A histidine displayed on the face of a helix is the hallmark of Hpt domains, which use it to relay phosphoryl groups between signalling proteins. The target here is an Hpt domain-containing protein from Spongiibacter, and the site includes such a histidine.

Target sequence: MTTIDQQQYDELRRVMGSDIGVLVASFERDCQQRIADAQDAFAANDFERLRRIAHTLKGGALGMAALALAEECKCLEGAAKDTDSAAANLALRRVEEHLATTLRVLRERC

Starting design, a 68-residue minibinder: GKEYKDDLVLMLFNHAKAFLGPEKAHLYEKLRNKAEAIAKEAVEKGLTDDELRKKQLEFLESVLKDKQ

Here is the predicted structure of the unmutated complex.
């Protein structure tokens, strides 16, 4: 799974121009807040809230051409739908790891 | 659902604020309304992943035009 879709990211960069770095920073803040919210939902066994947060994270990742991150968010959404605590915990950790990798790649390619 | 719509609006609106900065706060209501329109369409029409991506791109382009 590719970390980002370079064609989609190039399209985003063309639109954003010199503001692409501002967008990447805004994406980071949004993802960090939503991951914290997801951790709270998981700890509370609130799997409907966890599913909703995962779905929004997936949409945000797709908007940034972040395909690998979007796939992990889809896995988290599915685990939450199934109320599968072990799978959700694993997927949430993978979302955290993939966010870090994704941000590094997005910044390298600004 | 309604909660996903609200989350999407918040995400898009926060991106708009990052580009405009506080000195352009007079545009925030307009951009929130645009974000709400996109989020409503996404929920009501069940946009595919690619359709939603394109709507997000159109939104960002619109924010940059309003920044001028």
């Amino acid at each position: 799974m590719t970390t980002i879709d370079q064609q989609q990211y190039d399209e985003l960069r063309r639109v954003m121009g010199s503001d692409i770095g501002v967008l990447v920073a805004s994406f980071e803040r949004d993802c960090q807040q939503r991951i914290a919210d997801a951790q709270d939902a998981f700890a509370a066994n609130d799997f409907e809230r966890l599913r909703r947060i995962a779905h929004t994270l997936k949409g945000g990742a797709l908007g940034m051409a972040a395909l690998a991150l979007a796939e992990e968010c889809k896995c988290l959404e599915g685990a939450a739908k199934d109320t599968d605590s072990a799978a959700a915990n694993l997927a949430l950790r993978r979302v955290e790891e993939h966010l870090a990798t994704t941000l590094r790649v997005l910044r390298e390619r600004c | 659902g309604k909660e996903y719509k609200d989350d999407l609006v918040l995400m898009l609106f926060n991106h708009a604020k990052a580009f405009l900065g506080p000195e352009k706060a007079h545009l925030y209501e307009k951009l929130r309304n645009k974000a709400e329109a996109i989020a409503k369409e996404a929920v009501e029409k069940g946009l595919t992943d690619d359709e939603l991506r394109k709507k997000q791109l159109e939104f960002l382009e619109s924010v940059l035009k309003d920044k001028q």

All structures and effects on binding described here come from a predictive model, not from laboratory measurement.

On the target, His55 lies near basic Arg34 and Arg52. The helical surface continues across Gly59 and Gly60 to a hydrophobic patch around Met16 and Leu23, bordered by Asp19. The binder covers it with helices 1 and 3. Each design is made from, and compared with, the best sequence so far, called the template.

## Design 1: D7Y and F19Y

In binder helix 1, Asp7 pairs with target Arg52 and contacts Arg34 and Thr56, while binder Phe19 rests on target Met16, Asp19, Val22 and Leu23. Here two tyrosines sharply lower predicted binding. No reliable pose emerges, so the cause is uncertain, though the lost charge and added bulk are both plausible.

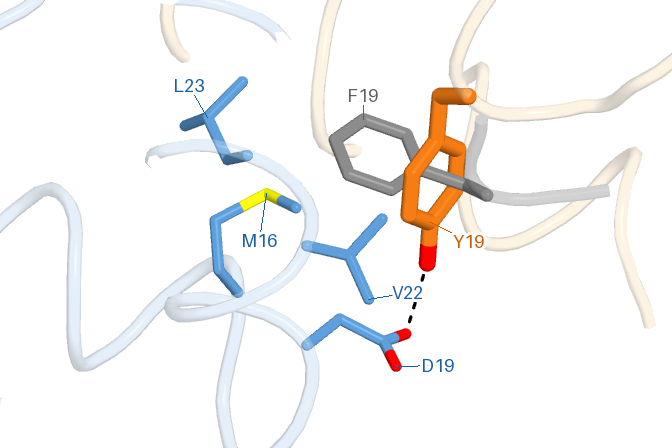
F19Y beside target Met16, Asp19, Val22 and Leu23, with the old side chain gray, the new one orange and target residues blue. Throughout, dashed lines are the polar contacts of just the one model drawn; some don't hold up in repeat predictions, and the text doesn't count them.

## Design 2: D50E and L64K

In helix 3, Asp50 makes no lasting contact, and Leu64 lies against target Met16 and Asp19. With both changed, the modelled hold on the target is much tighter. Glu50 grazes target Gln8, while Lys64 keeps the Met16 packing, hydrogen-bonds to that residue's backbone and forms a salt bridge with Asp19. Neither substitution can be credited alone, and both enter the template.

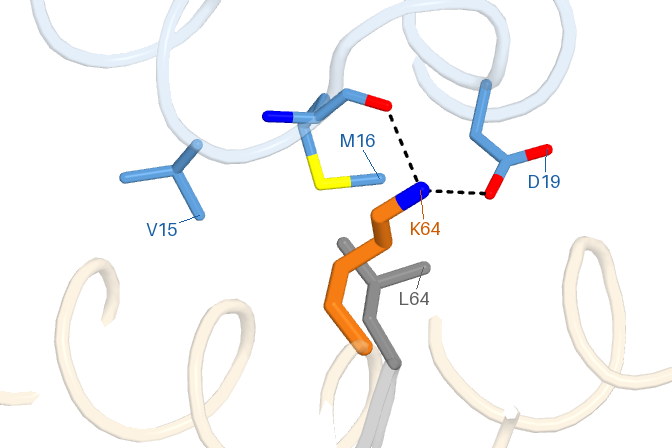
L64K beside target Val15, Met16 and Asp19.

## Design 3: M11F

Met11 in helix 1 sits against target Asp30 and Gly60. Taken on its own, M11F appears to disfavor binding strongly in the model. The ring adds target Phe27, but binder Phe19 and Leu57 lose some packing. A rigid ring probably props apart surfaces that flexible methionine lets close.

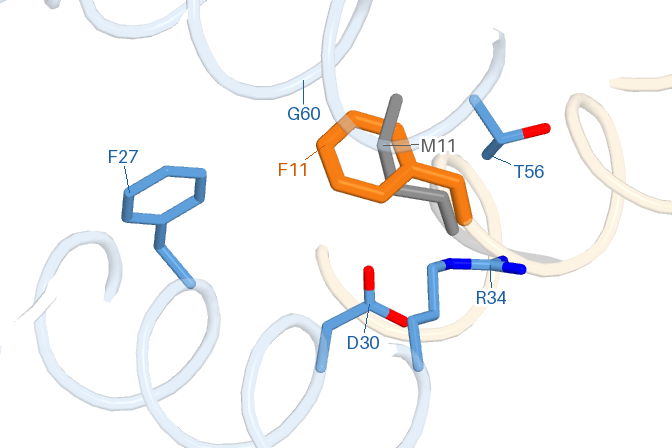
M11F among target Phe27, Asp30, Arg34, Thr56 and Gly60.

## Design 4: E3T

Glu3, in the binder's opening loop, leans on target Arg52. Against the target, E3T makes for a better predicted binder and is kept. Thr3 hardly reaches Arg52, but binder Lys2 gains a backbone hydrogen bond to it. Binder Asp7 also hydrogen-bonds to target Thr56, and binder Asp49 pairs with target Lys58. The shorter side chain may let the binder settle closer.

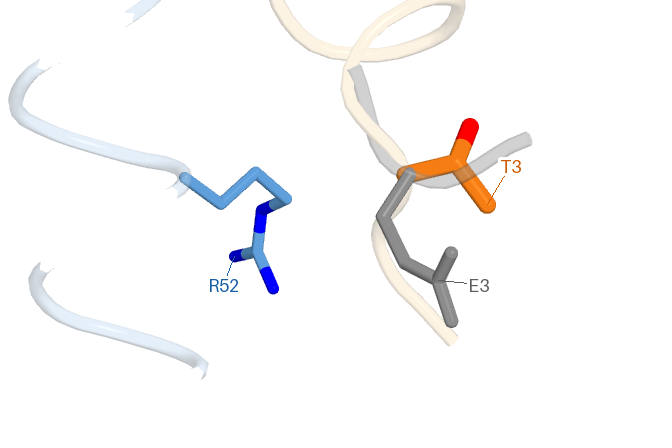
E3T beside target Arg52.

## Design 5: F19H and R53M

Phe19 covers target Met16, Asp19 and Val22, and Arg53 in binder helix 3 touches target Gln8 and pairs with Glu11. Within the binder, these changes greatly decrease computed affinity. The model finds no dependable pose, perhaps because a hydrophobic contact and a salt bridge are compromised together.

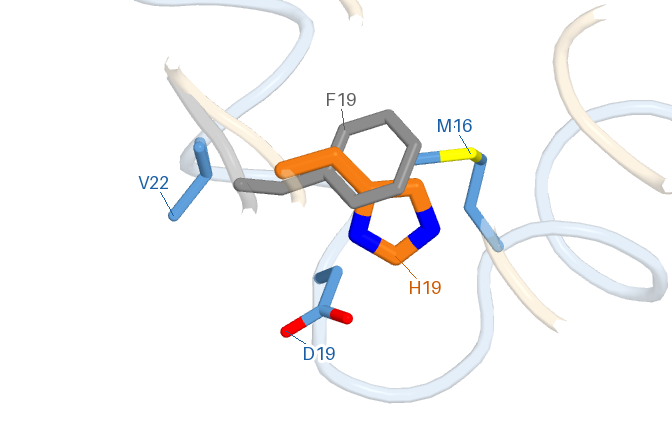
F19H beside target Met16, Asp19 and Val22.

## Design 6: D7L and M11Q

Asp7 now pairs with target Arg34 and Arg52 and hydrogen-bonds to Thr56, while Met11 meets target Asp30 and Gly60. The double variant is expected to lose much of its affinity. Leu7 packs against Asp7's partners and target Ile53 without polar bonds, and Gln11 makes only glancing contact. Lost charge pairing and poorer packing may both contribute.

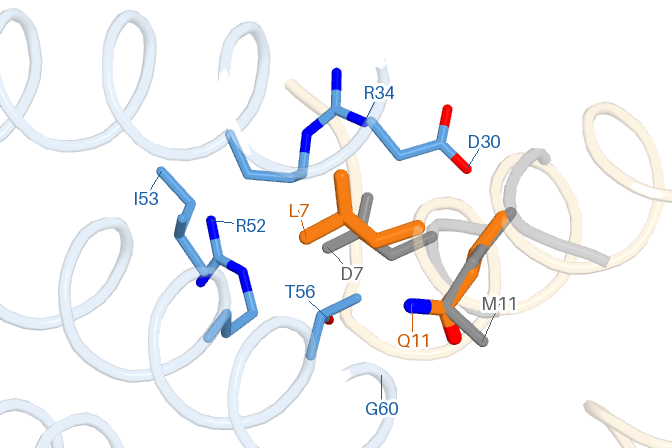
D7L and M11Q among target Asp30, Arg34, Arg52, Ile53, Thr56 and Gly60.

## Design 7: L60I and K64R

Leu60 in helix 3 nestles against target Met16 and Leu23, and Lys64 engages target Met16 and Asp19. Here two conservative substitutions lower predicted binding steeply. Ile60 keeps both partners, but Arg64 retains only the Met16 packing. Isoleucine's branch near the backbone may disturb how the helix sits, although this design cannot separate the two effects.

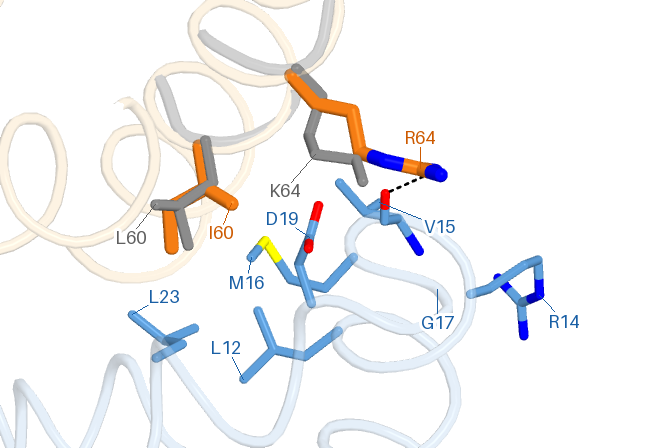
K64R and L60I near target Val15, Met16, Asp19 and Leu23.

## Design 8: D7E and L60M

These substitutions lengthen Asp7, which bridges target Arg34 and Arg52, and Leu60, which touches target Met16 and Leu23. The computed effect is a looser hold. Glu7 loses the Arg52 salt bridge and the hydrogen bond to target Thr56, and Met60 loses Leu23. Shape seems to matter even when charge and hydrophobicity are preserved.

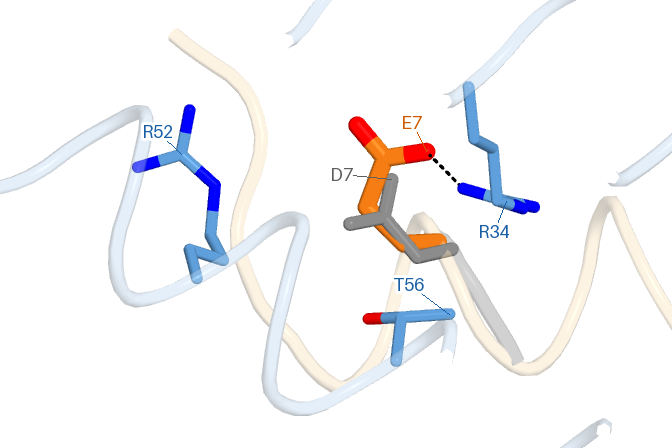
D7E beside target Arg34, Arg52 and Thr56.

## Design 9: L52R

Binder Leu52, in helix 3, only brushes target Gly59. By itself, L52R appears to disfavor predicted binding heavily. No trustworthy pose remains to explain why, but a long, charged side chain may find no room so near the target's backbone.

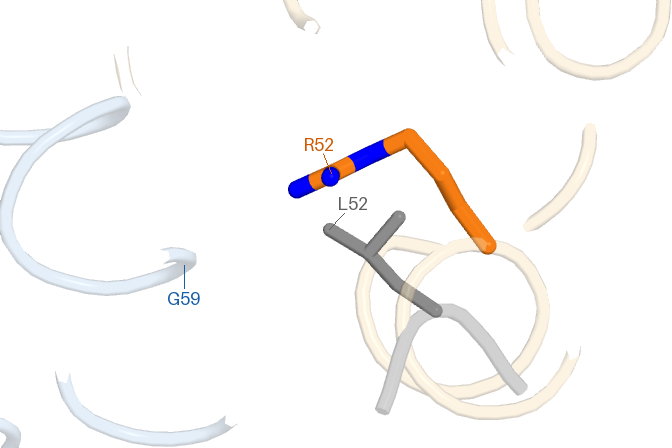
L52R laid onto the template's pose, beside target Gly59.

## Design 10: N14Y and H15L

In helix 1, Asn14 skims target Ser26, while His15 hydrogen-bonds to that serine and packs against target Leu23 and Phe27. The pair makes for a far worse binder in the model. Tyr14 reaches target Phe27, Asp30 and Gly60, and Leu15 meets target Leu23 and Gly63. The pose shifts, and binder Asp7 loses target Arg34. Added bulk, the missing hydrogen bond or both may drive the movement.

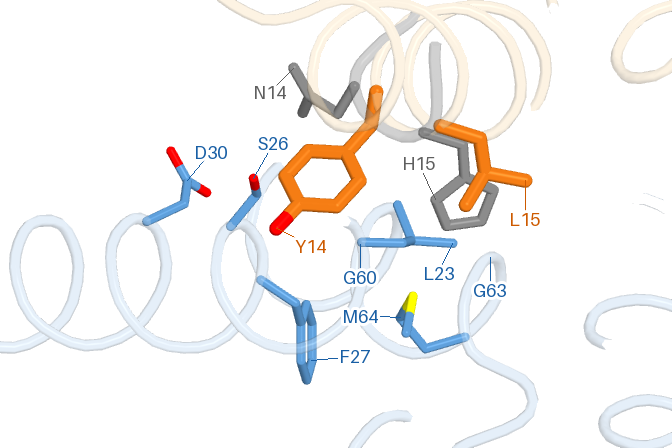
H15L and N14Y near target Leu23, Ser26, Phe27, Asp30, Gly60 and Gly63, with the old binder laid onto the new pose.

## Design 11: L10E and F19I

Leu10 in helix 1 scarcely contacts target Arg34, and Phe19 lies over target Met16, Asp19 and Val22. Together, the changes increase the binder's predicted affinity, and both join the template. Glu10 forms a salt bridge with Arg34, while Ile19 keeps only Met16. A second acid beside that arginine is a plausible benefit, though neither substitution is tested alone.

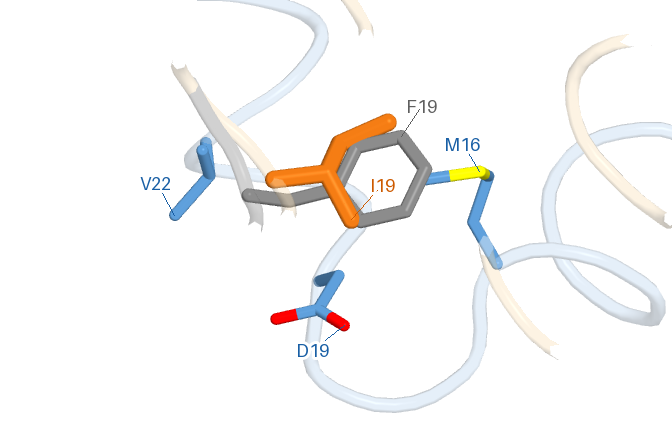
F19I beside target Met16, Asp19 and Val22.

## Design 12: L31M

Leu31 lies in binder helix 2, without steady contact with the target. The L31M variant is expected to roughly keep the template's affinity and is not adopted. Methionine also stays off the interface, which probably explains the indifference.

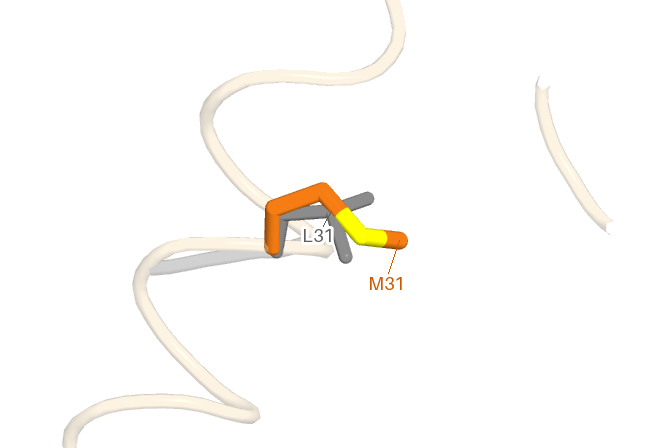
L31M, with no target residue near enough to draw.

## Design 13: K2R and E61K

Loop residue Lys2 makes a backbone hydrogen bond to target Arg52, close to the like charges of that residue and Arg34. Glu61 in helix 3 touches target Val15. Here the substitutions keep modelled binding about steady, and the template stands. Arg2 adds packing against Arg52, and Lys61 still touches Val15, suggesting that this contact needs no particular charge.

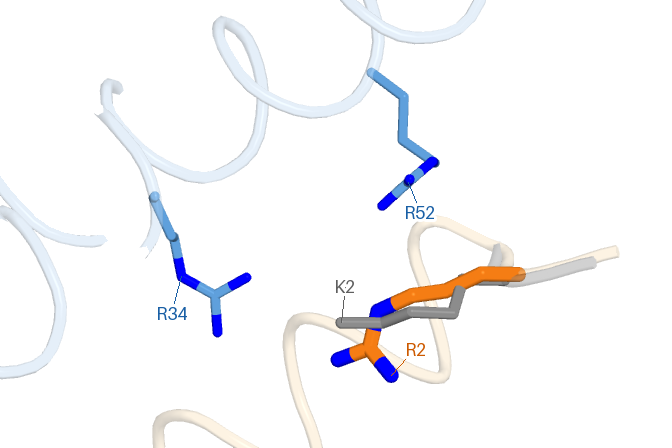
K2R beside target Arg34 and Arg52.

## Design 14: Y4R and L60E

Tyr4 in helix 1 rests on target His55 and Thr56, and Leu60 on target Met16 and Leu23. With both replaced, the predicted hold is far looser, and no credible pose results. Arginine would approach an already basic region and glutamate a hydrophobic patch, so either could be responsible.

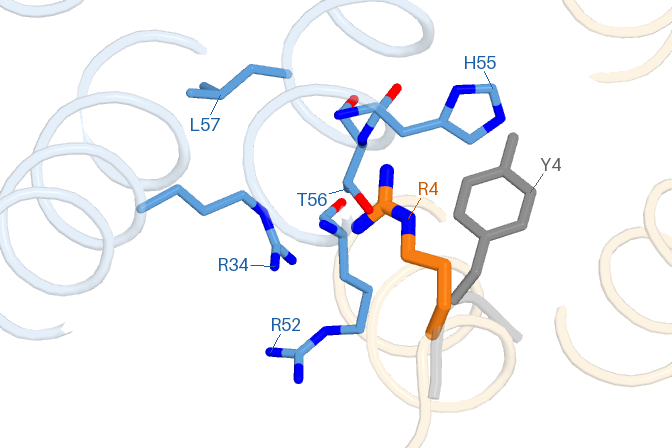
Y4R laid onto the template's pose, near target Arg34, Arg52, His55, Thr56 and Leu57.

## Design 15: D49L

Asp49 in helix 3 pairs with target Lys58 and touches Leu62. Taken on its own, D49L appears about neutral in the model and is set aside. Leucine packs against both residues, so hydrophobic contact may offset the lost salt bridge.

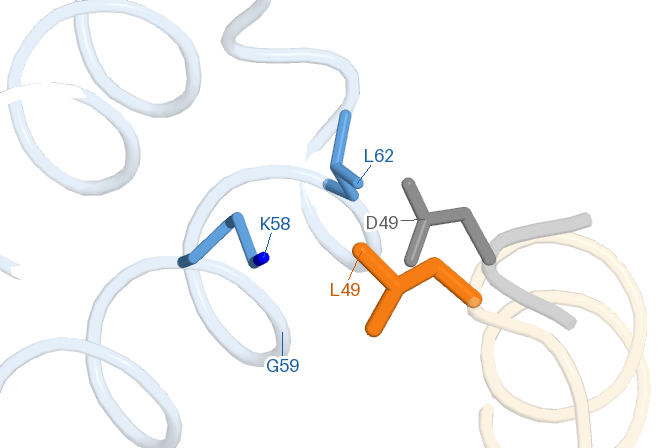
D49L beside target Lys58, Gly59 and Leu62.

## Design 16: K2R and K64M

Lys2 has its backbone bond to target Arg52, while Lys64 hydrogen-bonds to target Met16 and pairs with Asp19. The substitutions make for an essentially unchanged predicted binder, so the template stays. Arg2 preserves the backbone bond. Binder Met64 gives up the polar bonds but packs against target Val15, Met16 and Asp19, which may compensate.

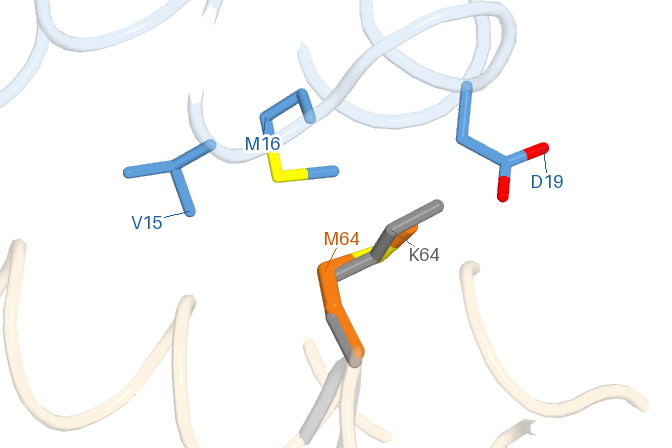
K64M beside target Val15, Met16 and Asp19.

## Design 17: K64M

Lys64, with its bonds to target Met16 and Asp19, is now replaced alone. The change does not appreciably alter computed affinity and is not retained. Methionine again packs against both and adds target Val15, implying that the salt bridge is dispensable when a long side chain covers this surface.

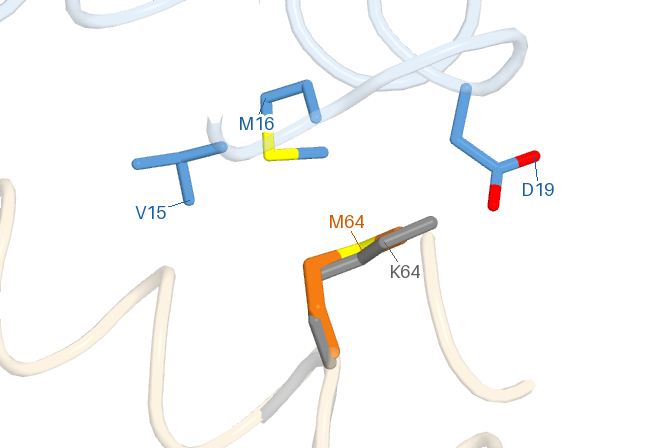
K64M alone, beside target Val15, Met16 and Asp19.

## Design 18: K64R

Arginine preserves the charge that Lys64 presents to target Asp19, beside Met16. The K64R variant is predicted to roughly match the template, which remains in place. Arg64 keeps the salt bridge and hydrogen-bonds to the backbones of target Val15 and Met16. This tolerance points toward L60I as the trouble in design 7, although the template has changed since.

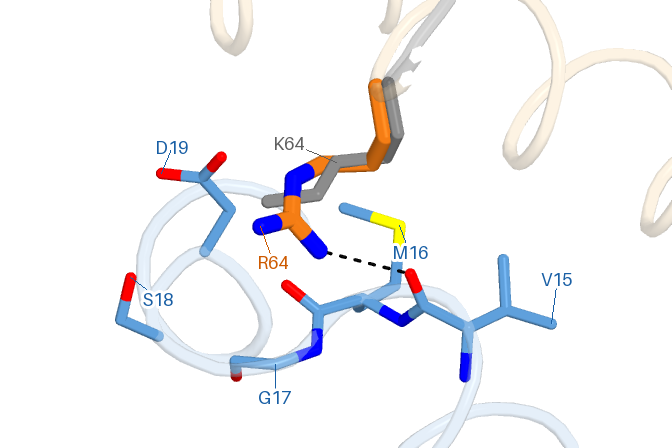
K64R beside target Val15, Met16, Gly17, Ser18 and Asp19.

## Design 19: K2R and V9A

Lys2 lies near target Arg34 and Arg52, whereas Val9 in helix 1 has no persistent target contact. Here the pair keeps predicted binding about level, and neither is carried forward. Arg2 retains the backbone bond to Arg52 and Ala9 gains no partner, so the interface probably changes little.

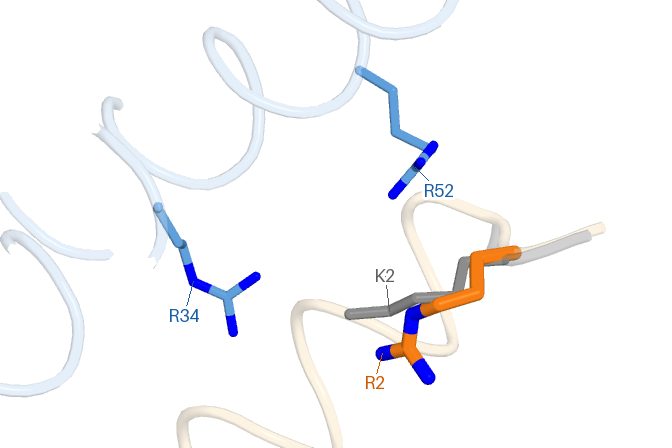
K2R near target Arg34 and Arg52.

## What the target wants

The best sequence is design 11, which carries E3T, L10E, F19I, D50E and L64K. It has a confidently modelled interface and is predicted to bind far better than the start.

Final sequence: GKTYKDDLVEMLFNHAKAILGPEKAHLYEKLRNKAEAIAKEAVEKGLTDEELRKKQLEFLESVKKDKQ

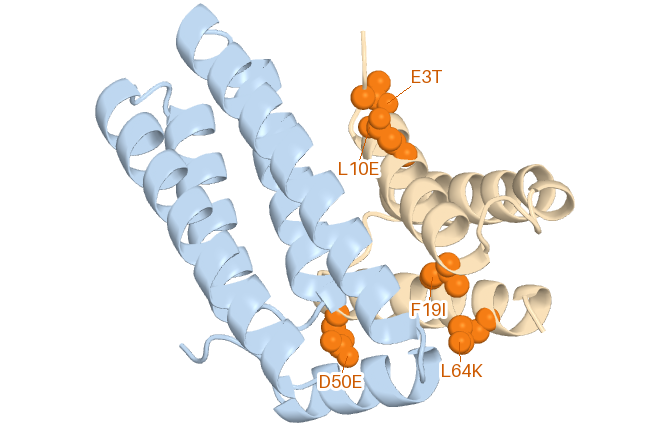
The final complex, with the target pale blue, the binder pale orange and side chains that differ from the start as orange spheres.

Along binder helix 1, the predictions favor acids facing the target's arginines: Asp7 reaches both Arg34 and Arg52, and Glu10 adds a partner for Arg34. They also favor Tyr4 against target His55, flexible Met11 over target Gly60, His15 bonded to target Ser26, and a hydrophobic residue at position 19 against target Met16. In the preceding loop, threonine is preferred to glutamate at position 3.

Along binder helix 3, the favored designs keep Leu57 and Leu60 on the hydrophobic patch and Arg53 paired with target Glu11. Position 64 suits a long, flexible side chain, whether lysine, arginine or methionine. Binder positions 2, 9, 31, 49 and 61 tolerate the substitutions tried.

The clearest things to avoid in the binder are phenylalanine at 11 and arginine at 52, each predicted to be very costly alone. On the less direct evidence of paired substitutions, the predictions also discourage polar rings at 19 and replacement of Tyr4, Asp7, His15, Arg53 or Leu60. At positions 7 and 60, that caution extends even to close chemical relatives.